# Minibinder edits against a RimI-like acetylase

The target was the ribosomal protein S18 acetylase RimI-like enzyme from Methylobacteriaceae.

Target sequence: MTTNTVSLRRARAADAAGLSAVFDAAWREAYQGIIPGIALERFLARRGPETWRSMIGGGRGLAVIAFGEQVAGYAAYGQVRDRTMRADGEIDELYIAPEFQGLGLGTRLFRAVRNDLIDRGLNRIGVWALADNPRARGFYEGLGGVAGPESVERVSGICLPKIGYLFA

Starting binder: NDEIVDDIMRRAGGELEAKFTKKEKAEYKKRFLDHLKNLGITDYKDPEDQKKMFKIAKHAAKQVEARRNR

Modelled complex:
């Protein structure tokens, strides 16, 4: 029986450990040199397996991209929460674990999530990226996102500037 | 193109590949080639694609190892 190399699906309870591992790895990579390590560790500790199970059971979209049987990345998304974004839909988080980066999985995940948001009637889509994260900014710019709104992200009491990327 | 495939698999698999049985090496190659096909990688001589192939081979080797441990 042939199994797809890459699959996209809704998160399931069984994914909680894989999601936690992706989150931990991707956030350590993304925030390296941006926030103090103790603040990062506090934030990571708040999002243990029980938090992930709650998110999976919650009302917002939580998509998984898998490589074979392994969770390689995820995105959290739904109706806009931050009206500064000036959009209908919002991607809260989109992360690919470092060992799976460079294989086009982030683009596939983004496009699937955007399609789901459009199917739900949320046509204008925004994504926040930290101002000090050039990799994330370049990713969204390369997908055609236009920088506009600005806001602040709070991570364990540290305020970090962020830029909103809009997709029509 | 078998020579490029075998070289990448050996380098990417490292200690895992060195310990594979004959059957496990065959599974490793099958998984690797299936992944390449599914990801649309057809030009094995393209240097940018070889970087991707190396990563894919590493994952294929880990998948074979994980099956052995089940």

All structures and binding effects here were predicted by computation, not measured in experiments.

## 1. H35E, N38S

The first mutant changed H to E at position 35 and N to S at position 38, in binder helix 3. Both original residues lay against target T5 and hydrogen-bonded to it, and H35 also touched target F67. The mutant complex was predicted to bind far less tightly than the starting design, which remained the baseline. No reliable binding mode emerged. Disturbing both hydrogen bonds to T5, or placing a charge beside F67, may have been responsible.

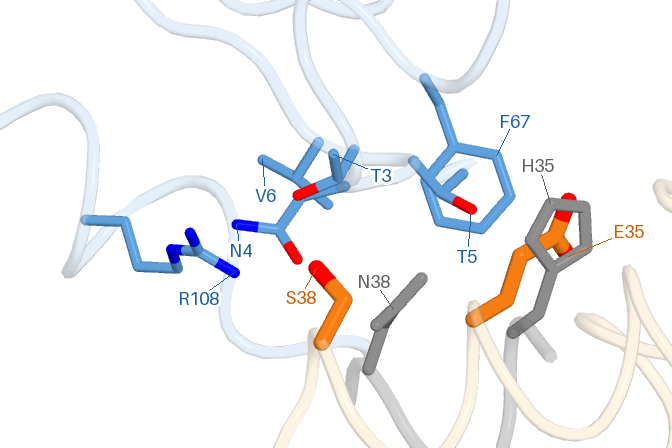
H35E and N38S near target T5, V6 and F67, with old side chains gray, new ones orange and target residues blue. In every panel, a dashed line is a polar contact in that particular model; some don't hold up in repeat predictions, and the text doesn't count them.

## 2. L39H, K52R, K55E

The edits were L to H at position 39 in helix 3, and K to R at position 52 and K to E at position 55 in helix 4. L39 had touched target T5, K52 had rested on target L103, and K55 had hydrogen-bonded to the backbone of target Q101. Owing to these edits, the modelled complex weakened sharply, and the baseline stood. Its arrangement was uncertain. Glutamate cannot donate lysine's hydrogen bond, though any of the edits could have contributed.

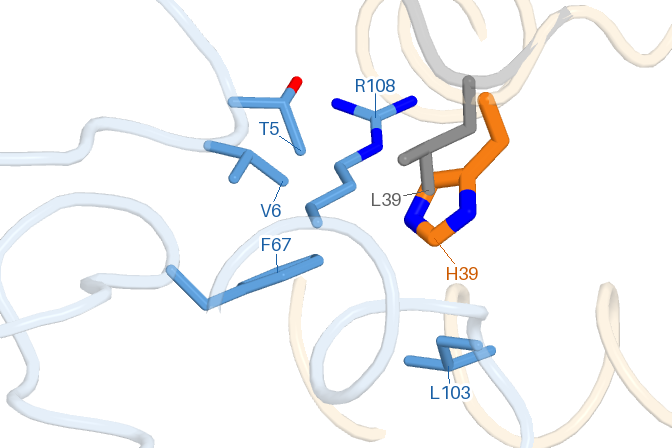
L39H overlaid on the baseline pose, near target T5, F67 and L103.

## 3. N38D

The single edit was N to D at position 38, where the asparagine had touched and hydrogen-bonded to target T5. It was evaluated for its effect on binding, and the prediction was favorable, making this mutant the baseline. Aspartate, similar in shape but negatively charged, kept both interactions. The contacts therefore did not explain the gain.

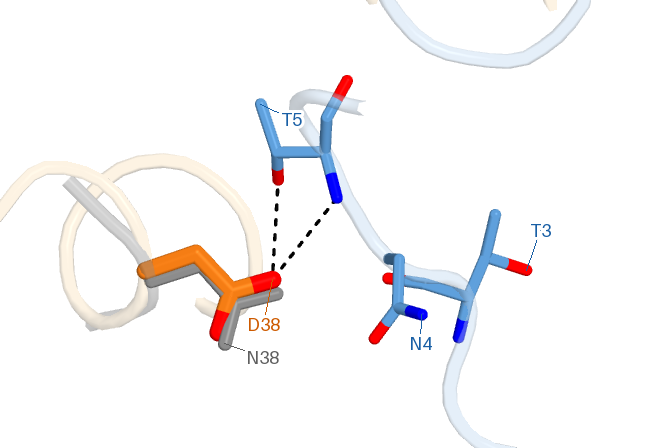
N38D with target T3, N4 and T5.

## 4. D34M, Q63M

This mutant changed D to M at position 34 and Q to M at position 63. D34 had grazed target T5, and Q63 had grazed target F67 and G68. The variant was predicted to bind the target worse and was dropped. M34 only brushed target T3 and T5, and M63 target E69 and Q70, although binder L39 and I56 gained contact with F67. The methionines may have been poor partners for these polar loop residues.

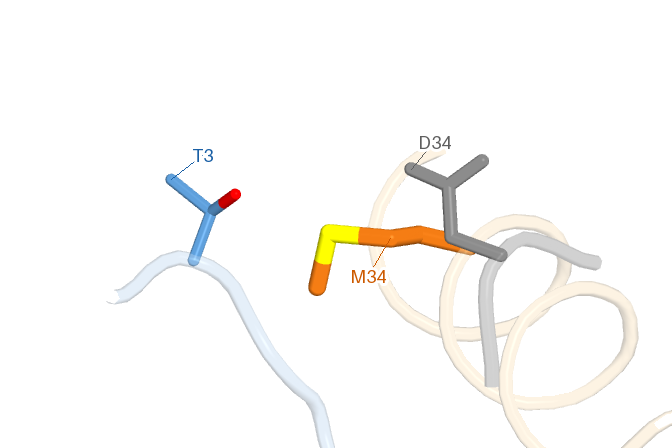
D34M beside target T3.

## 5. K55S

The edit was K to S at position 55, whose lysine had hydrogen-bonded to the backbone of target Q101. The sequence containing it bound far more loosely in the prediction, leaving the baseline unchanged. The binder found no dependable placement. Since this edit stood alone, the loss could be assigned to position 55: serine was probably too short to reach the loop, and it lacked lysine's positive charge.

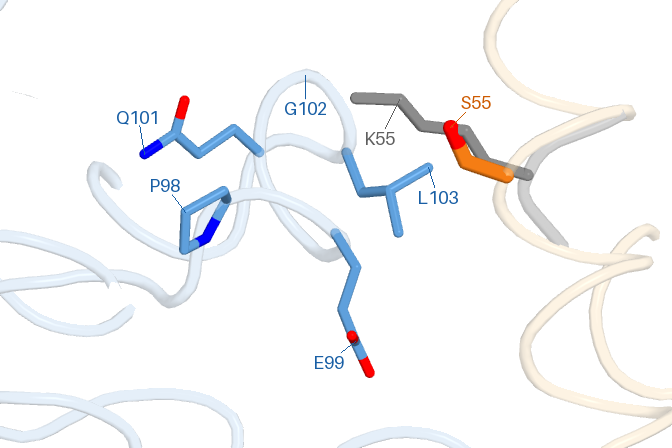
K55S near target E99, Q101 and G102.

## 6. K30R, D38R, K55L

The edits were K to R at position 30, D to R at position 38 and K to L at position 55. K30 had lightly touched target M1, D38 had touched and hydrogen-bonded to target T5, and K55 had bonded to the target Q101 backbone. This complex was computed to bind much less tightly than the baseline and was discarded. No trustworthy pose resulted. Leucine's inability to hydrogen-bond and the charge reversal at 38 were both plausible causes.

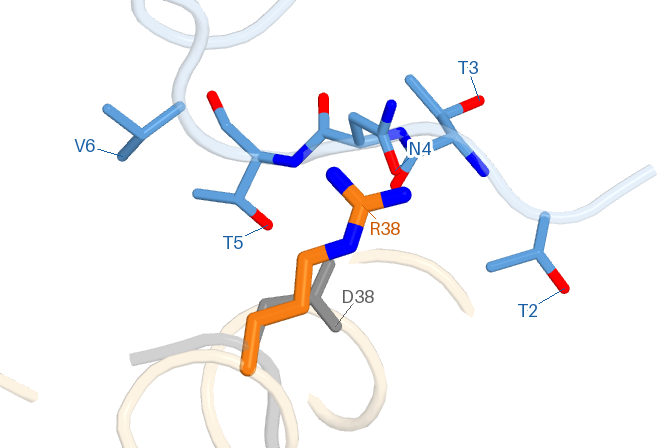
D38R overlaid on the baseline pose, near target N4, T5 and V6.

## 7. L39M, K52R, K55S

This mutant combined L to M at position 39, K to R at position 52 and K to S at position 55. The old residues had met target T5, L103 and the Q101 backbone, respectively. With these edits, the predicted complex weakened greatly, and the baseline held. The pose was again unresolved. Serine at 55 had done as much alone, so little could be learned about the two conservative edits.

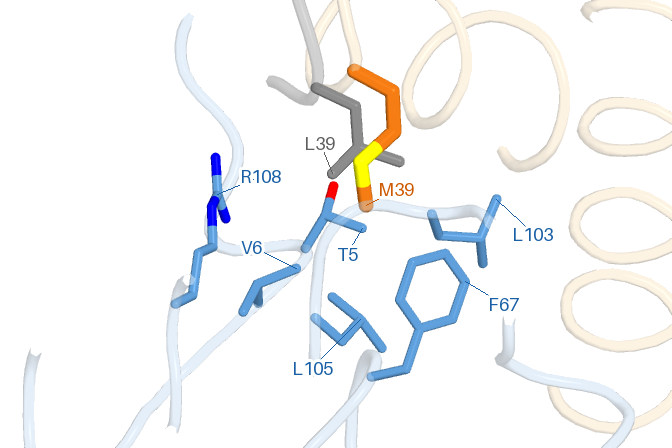
L39M near target T5, F67 and L103.

## 8. L39K, K55V

The edits were L to K at position 39, which had rested against target T5, and K to V at position 55, which had bonded to the target Q101 backbone. The computed call on binding was strongly unfavorable, and neither edit was kept. There was no credible pose to inspect. Valine's short, nonpolar side chain could not replace the hydrogen bond, and the lysine added at 39 evidently did not compensate.

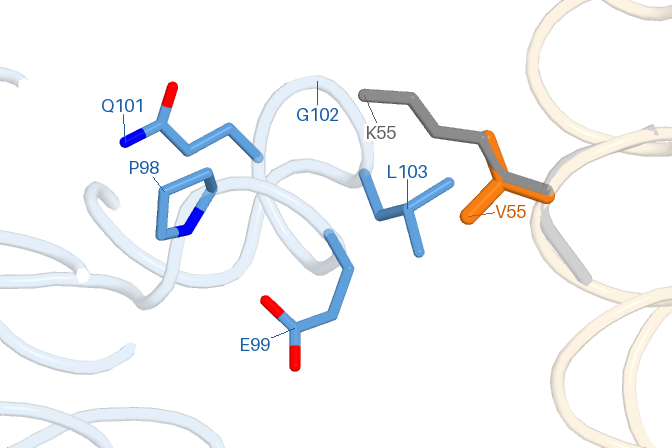
K55V overlaid on the baseline pose, near target E99, Q101 and L103.

## 9. H35F, H59L

This mutant changed H to F at position 35 and H to L at position 59. H35 had touched target T5 and F67 and hydrogen-bonded to T5. H59, in helix 4, had touched target F67, E99 and F100 and bonded to the E99 backbone. The variant was predicted to bind the target far better and became the baseline.

F35 spread across target N4, T5, F67 and G68, while L59 kept the histidine's neighbors without its hydrogen bond. Binder R31 and D34 gained contact with N4, D34 also by a hydrogen bond, while D38 lost its bond to T5 and L39 its contact there. Nonpolar side chains probably suited the target's phenylalanines better than histidines did, though neither edit could be credited separately.

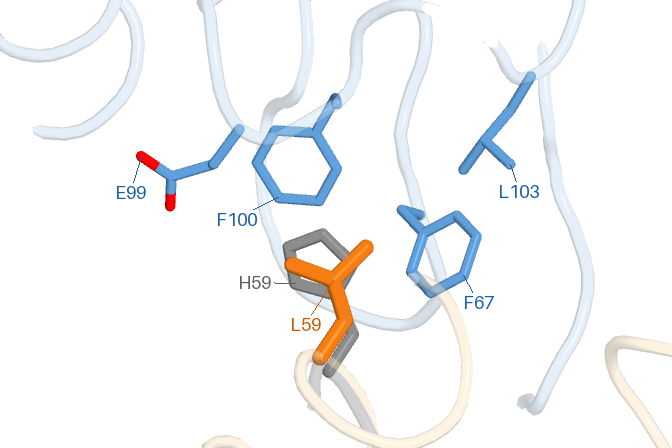
H59L with target F67, E99 and F100.

## 10. F35M, L59M, R67E

The edits were F to M at position 35, L to M at position 59 and R to E at position 67. F35 had covered target N4, T5, F67 and G68, and L59 target F67, E99 and F100. Binder R67 had hydrogen-bonded to target T2. The sequence containing these edits was modelled as binding far more loosely and was set aside. Its placement was unreliable. The methionines preserved nonpolar character, so suspicion fell on the charge reversal, which may have brought a glutamate near target E69.

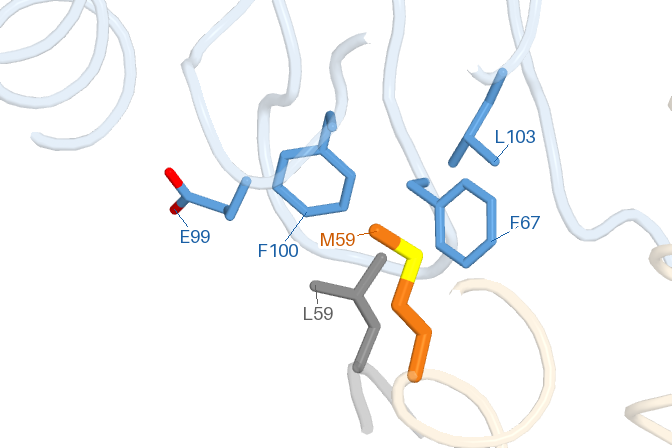
L59M near target F67, E99 and F100.

## 11. R31M, F35M, A60V

This mutant changed R to M at position 31, F to M at position 35 and A to V at position 60. R31 had touched target N4 and formed a salt bridge with target E69. F35 had covered target N4, T5, F67 and G68, and A60 had made no lasting contact. The complex was predicted to bind more tightly than the baseline and replaced it.

M31 kept N4 without the salt bridge, M35 kept N4, T5 and F67, and V60 reached F67. Binder Q63 gained contact with F67 and traded a hydrogen bond to target Q70 for one to the E69 backbone. Binder R67 bonded to the target T3 backbone, while I56 left F67. A closer fit around F67 may have helped, but no edit was isolated. Methionine at 35 was evidently tolerated in this company.

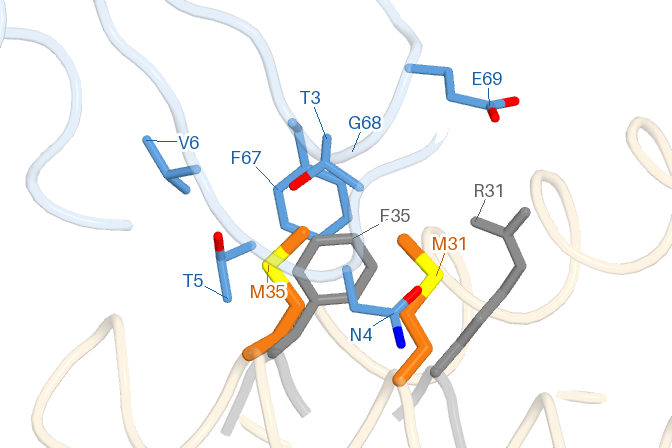
F35M and R31M with target N4, T5, F67 and E69.

## 12. R70Q

The edit was R to Q at position 70, the binder's last residue, which had only skimmed target T2. With this edit, the modelled complex held about as well as before, and the baseline was retained. Glutamine made no persistent contact, suggesting that this peripheral position contributed little.

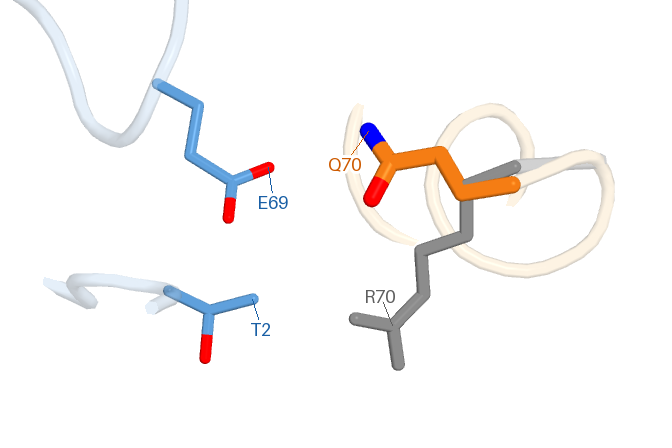
R70Q near target T2 and E69.

## 13. M35Y, D38N, K52Q

The edits were M to Y at position 35, D to N at position 38 and K to Q at position 52. M35 had touched target N4, T5 and F67, and K52 target L103. D38 had touched T5, bonded to the target V6 backbone and formed a salt bridge with target R108. The predicted effect on binding was markedly unfavorable, so the baseline stayed.

Y35 and Q52 added hydrogen bonds to the backbones of target G68 and G102, respectively, and binder L39 reached V6. N38 kept T5 and V6 but lost the salt bridge. Binder Q63 lost its bond to target E69, and R67 its bonds to target T3 and N4. These losses probably outweighed the additions, consistent with the earlier preference for aspartate at 38.

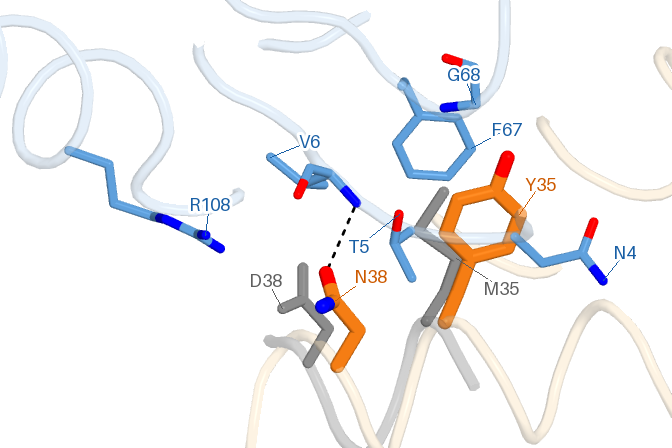
M35Y and D38N with target T5, V6, G68 and R108.

## 14. K55I, I56Q

This mutant changed K to I at position 55 and I to Q at position 56. K55 had lain along target E99 and bonded to the Q101 backbone, while I56 had rested on target L103. The variant was expected to bind far worse and was not kept. No convincing pose formed. The edits removed a hydrogen-bond donor and put a polar group beside a leucine, and either could have hurt.

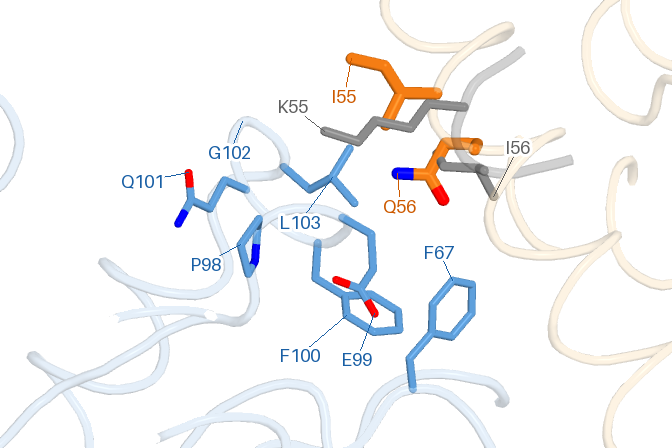
K55I and I56Q near target E99, Q101 and L103.

## 15. D38F, R67I

The edits were D to F at position 38 and R to I at position 67. D38 had engaged target T5, V6 and R108. Binder R67 had touched target T2, hydrogen-bonded to N4 and the T3 backbone, and formed a salt bridge with E69. This sequence bound much more loosely in the model, and the baseline remained.

F38 lay against target V6, L105 and R108, with its backbone bonding to R108, but I67 had no stable contact. Binder M31 and D34 shifted from target N4 to T5. The new nonpolar contacts apparently could not repay the lost salt bridges.

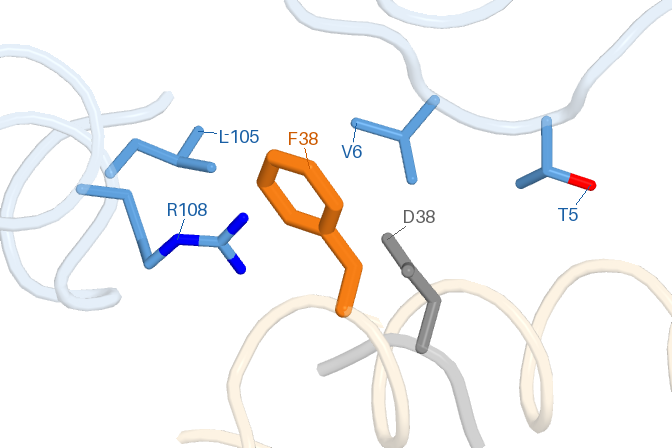
D38F with target V6, L105 and R108.

## 16. K55A, R67M

This mutant changed K to A at position 55 and R to M at position 67. K55 had engaged target E99 and Q101, and R67 target T2, T3, N4 and E69. The complex was predicted to bind far less tightly than the baseline and was dropped. A55 lost steady contact, and M67 kept only T2. Neither could donate a side-chain hydrogen bond or complement a glutamate, which likely explained the loss.

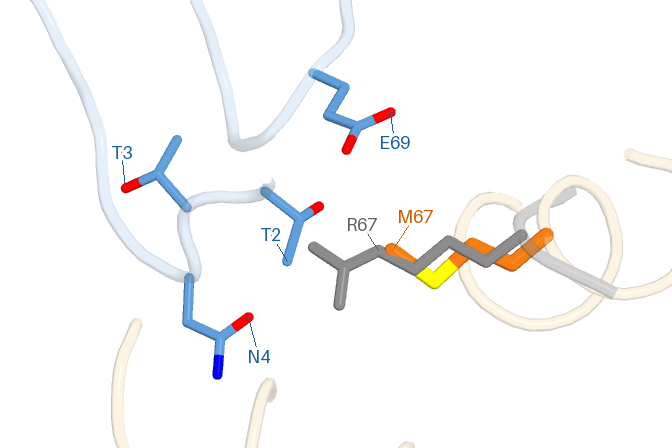
R67M near target T2, T3, N4 and E69.

## 17. K30F, M31A, L39Y

The edits were K to F at position 30, M to A at position 31 and L to Y at position 39. K30 had grazed target N4, M31 had rested on it, and L39 had lightly touched target V6, F67, L103, L105 and R108. Owing to these edits, the computed complex weakened substantially, and the baseline stood.

F30 still grazed N4 and A31 still touched it. Y39 lay against V6 and L103 and bonded to the L103 backbone. However, binder I56 lost L103, and Q63 and R67 lost their bonds to the target E69 and T3 backbones. The bulky tyrosine may have displaced helix 4, although it was not tested alone.

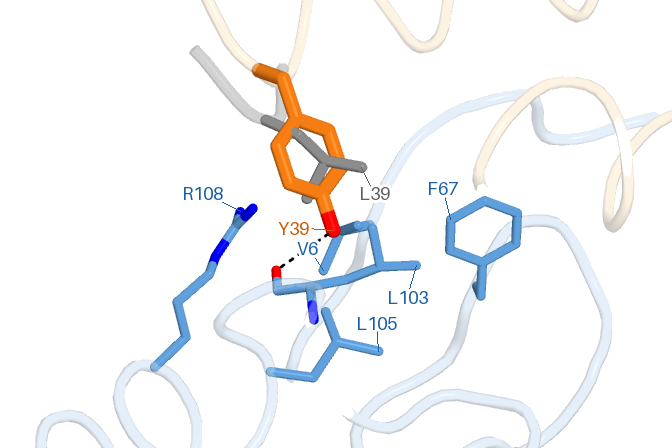
L39Y with target V6, F67 and L103.

## The best design and what the target favored

The best design was mutant 11, with a confidently modelled interface and far better predicted binding than the start. It carried R to M at position 31, H to M at position 35, N to D at position 38, H to L at position 59 and A to V at position 60.

Final binder: NDEIVDDIMRRAGGELEAKFTKKEKAEYKKMFLDMLKDLGITDYKDPEDQKKMFKIAKLVAKQVEARRNR

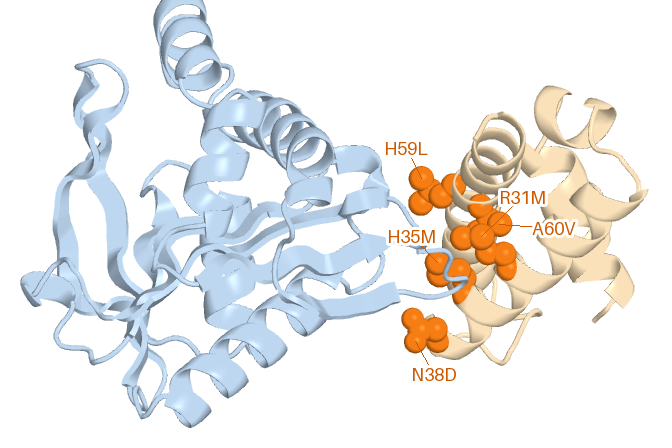
The final complex, with the target pale blue, the binder pale orange and side chains that differ from the start as orange spheres.

The predictions favored a nonpolar center, with binder M35, L59 and V60 around target F67, L59 also meeting target F100, and I56 and K52 against target L103. Position 35 accommodated phenylalanine or methionine. Along the target's loops, binder M31 and D34 met N4, while Q63 bonded to the F67 and E69 backbones.

Around that center, the predictions favored specific charges: aspartate at 38 facing target R108, lysine at 55 reaching target E99 and the Q101 backbone, and arginine at 67 linking the target's N-terminal loop to E69. Position 70 mattered little.

They argued against replacing K55 or R67, since every mutant that did so fared far worse, although only serine at 55 was tested alone. Removing the negative charge at 38 or putting tyrosine at 39 also looked risky, and added contacts did not help when established ones were lost with them.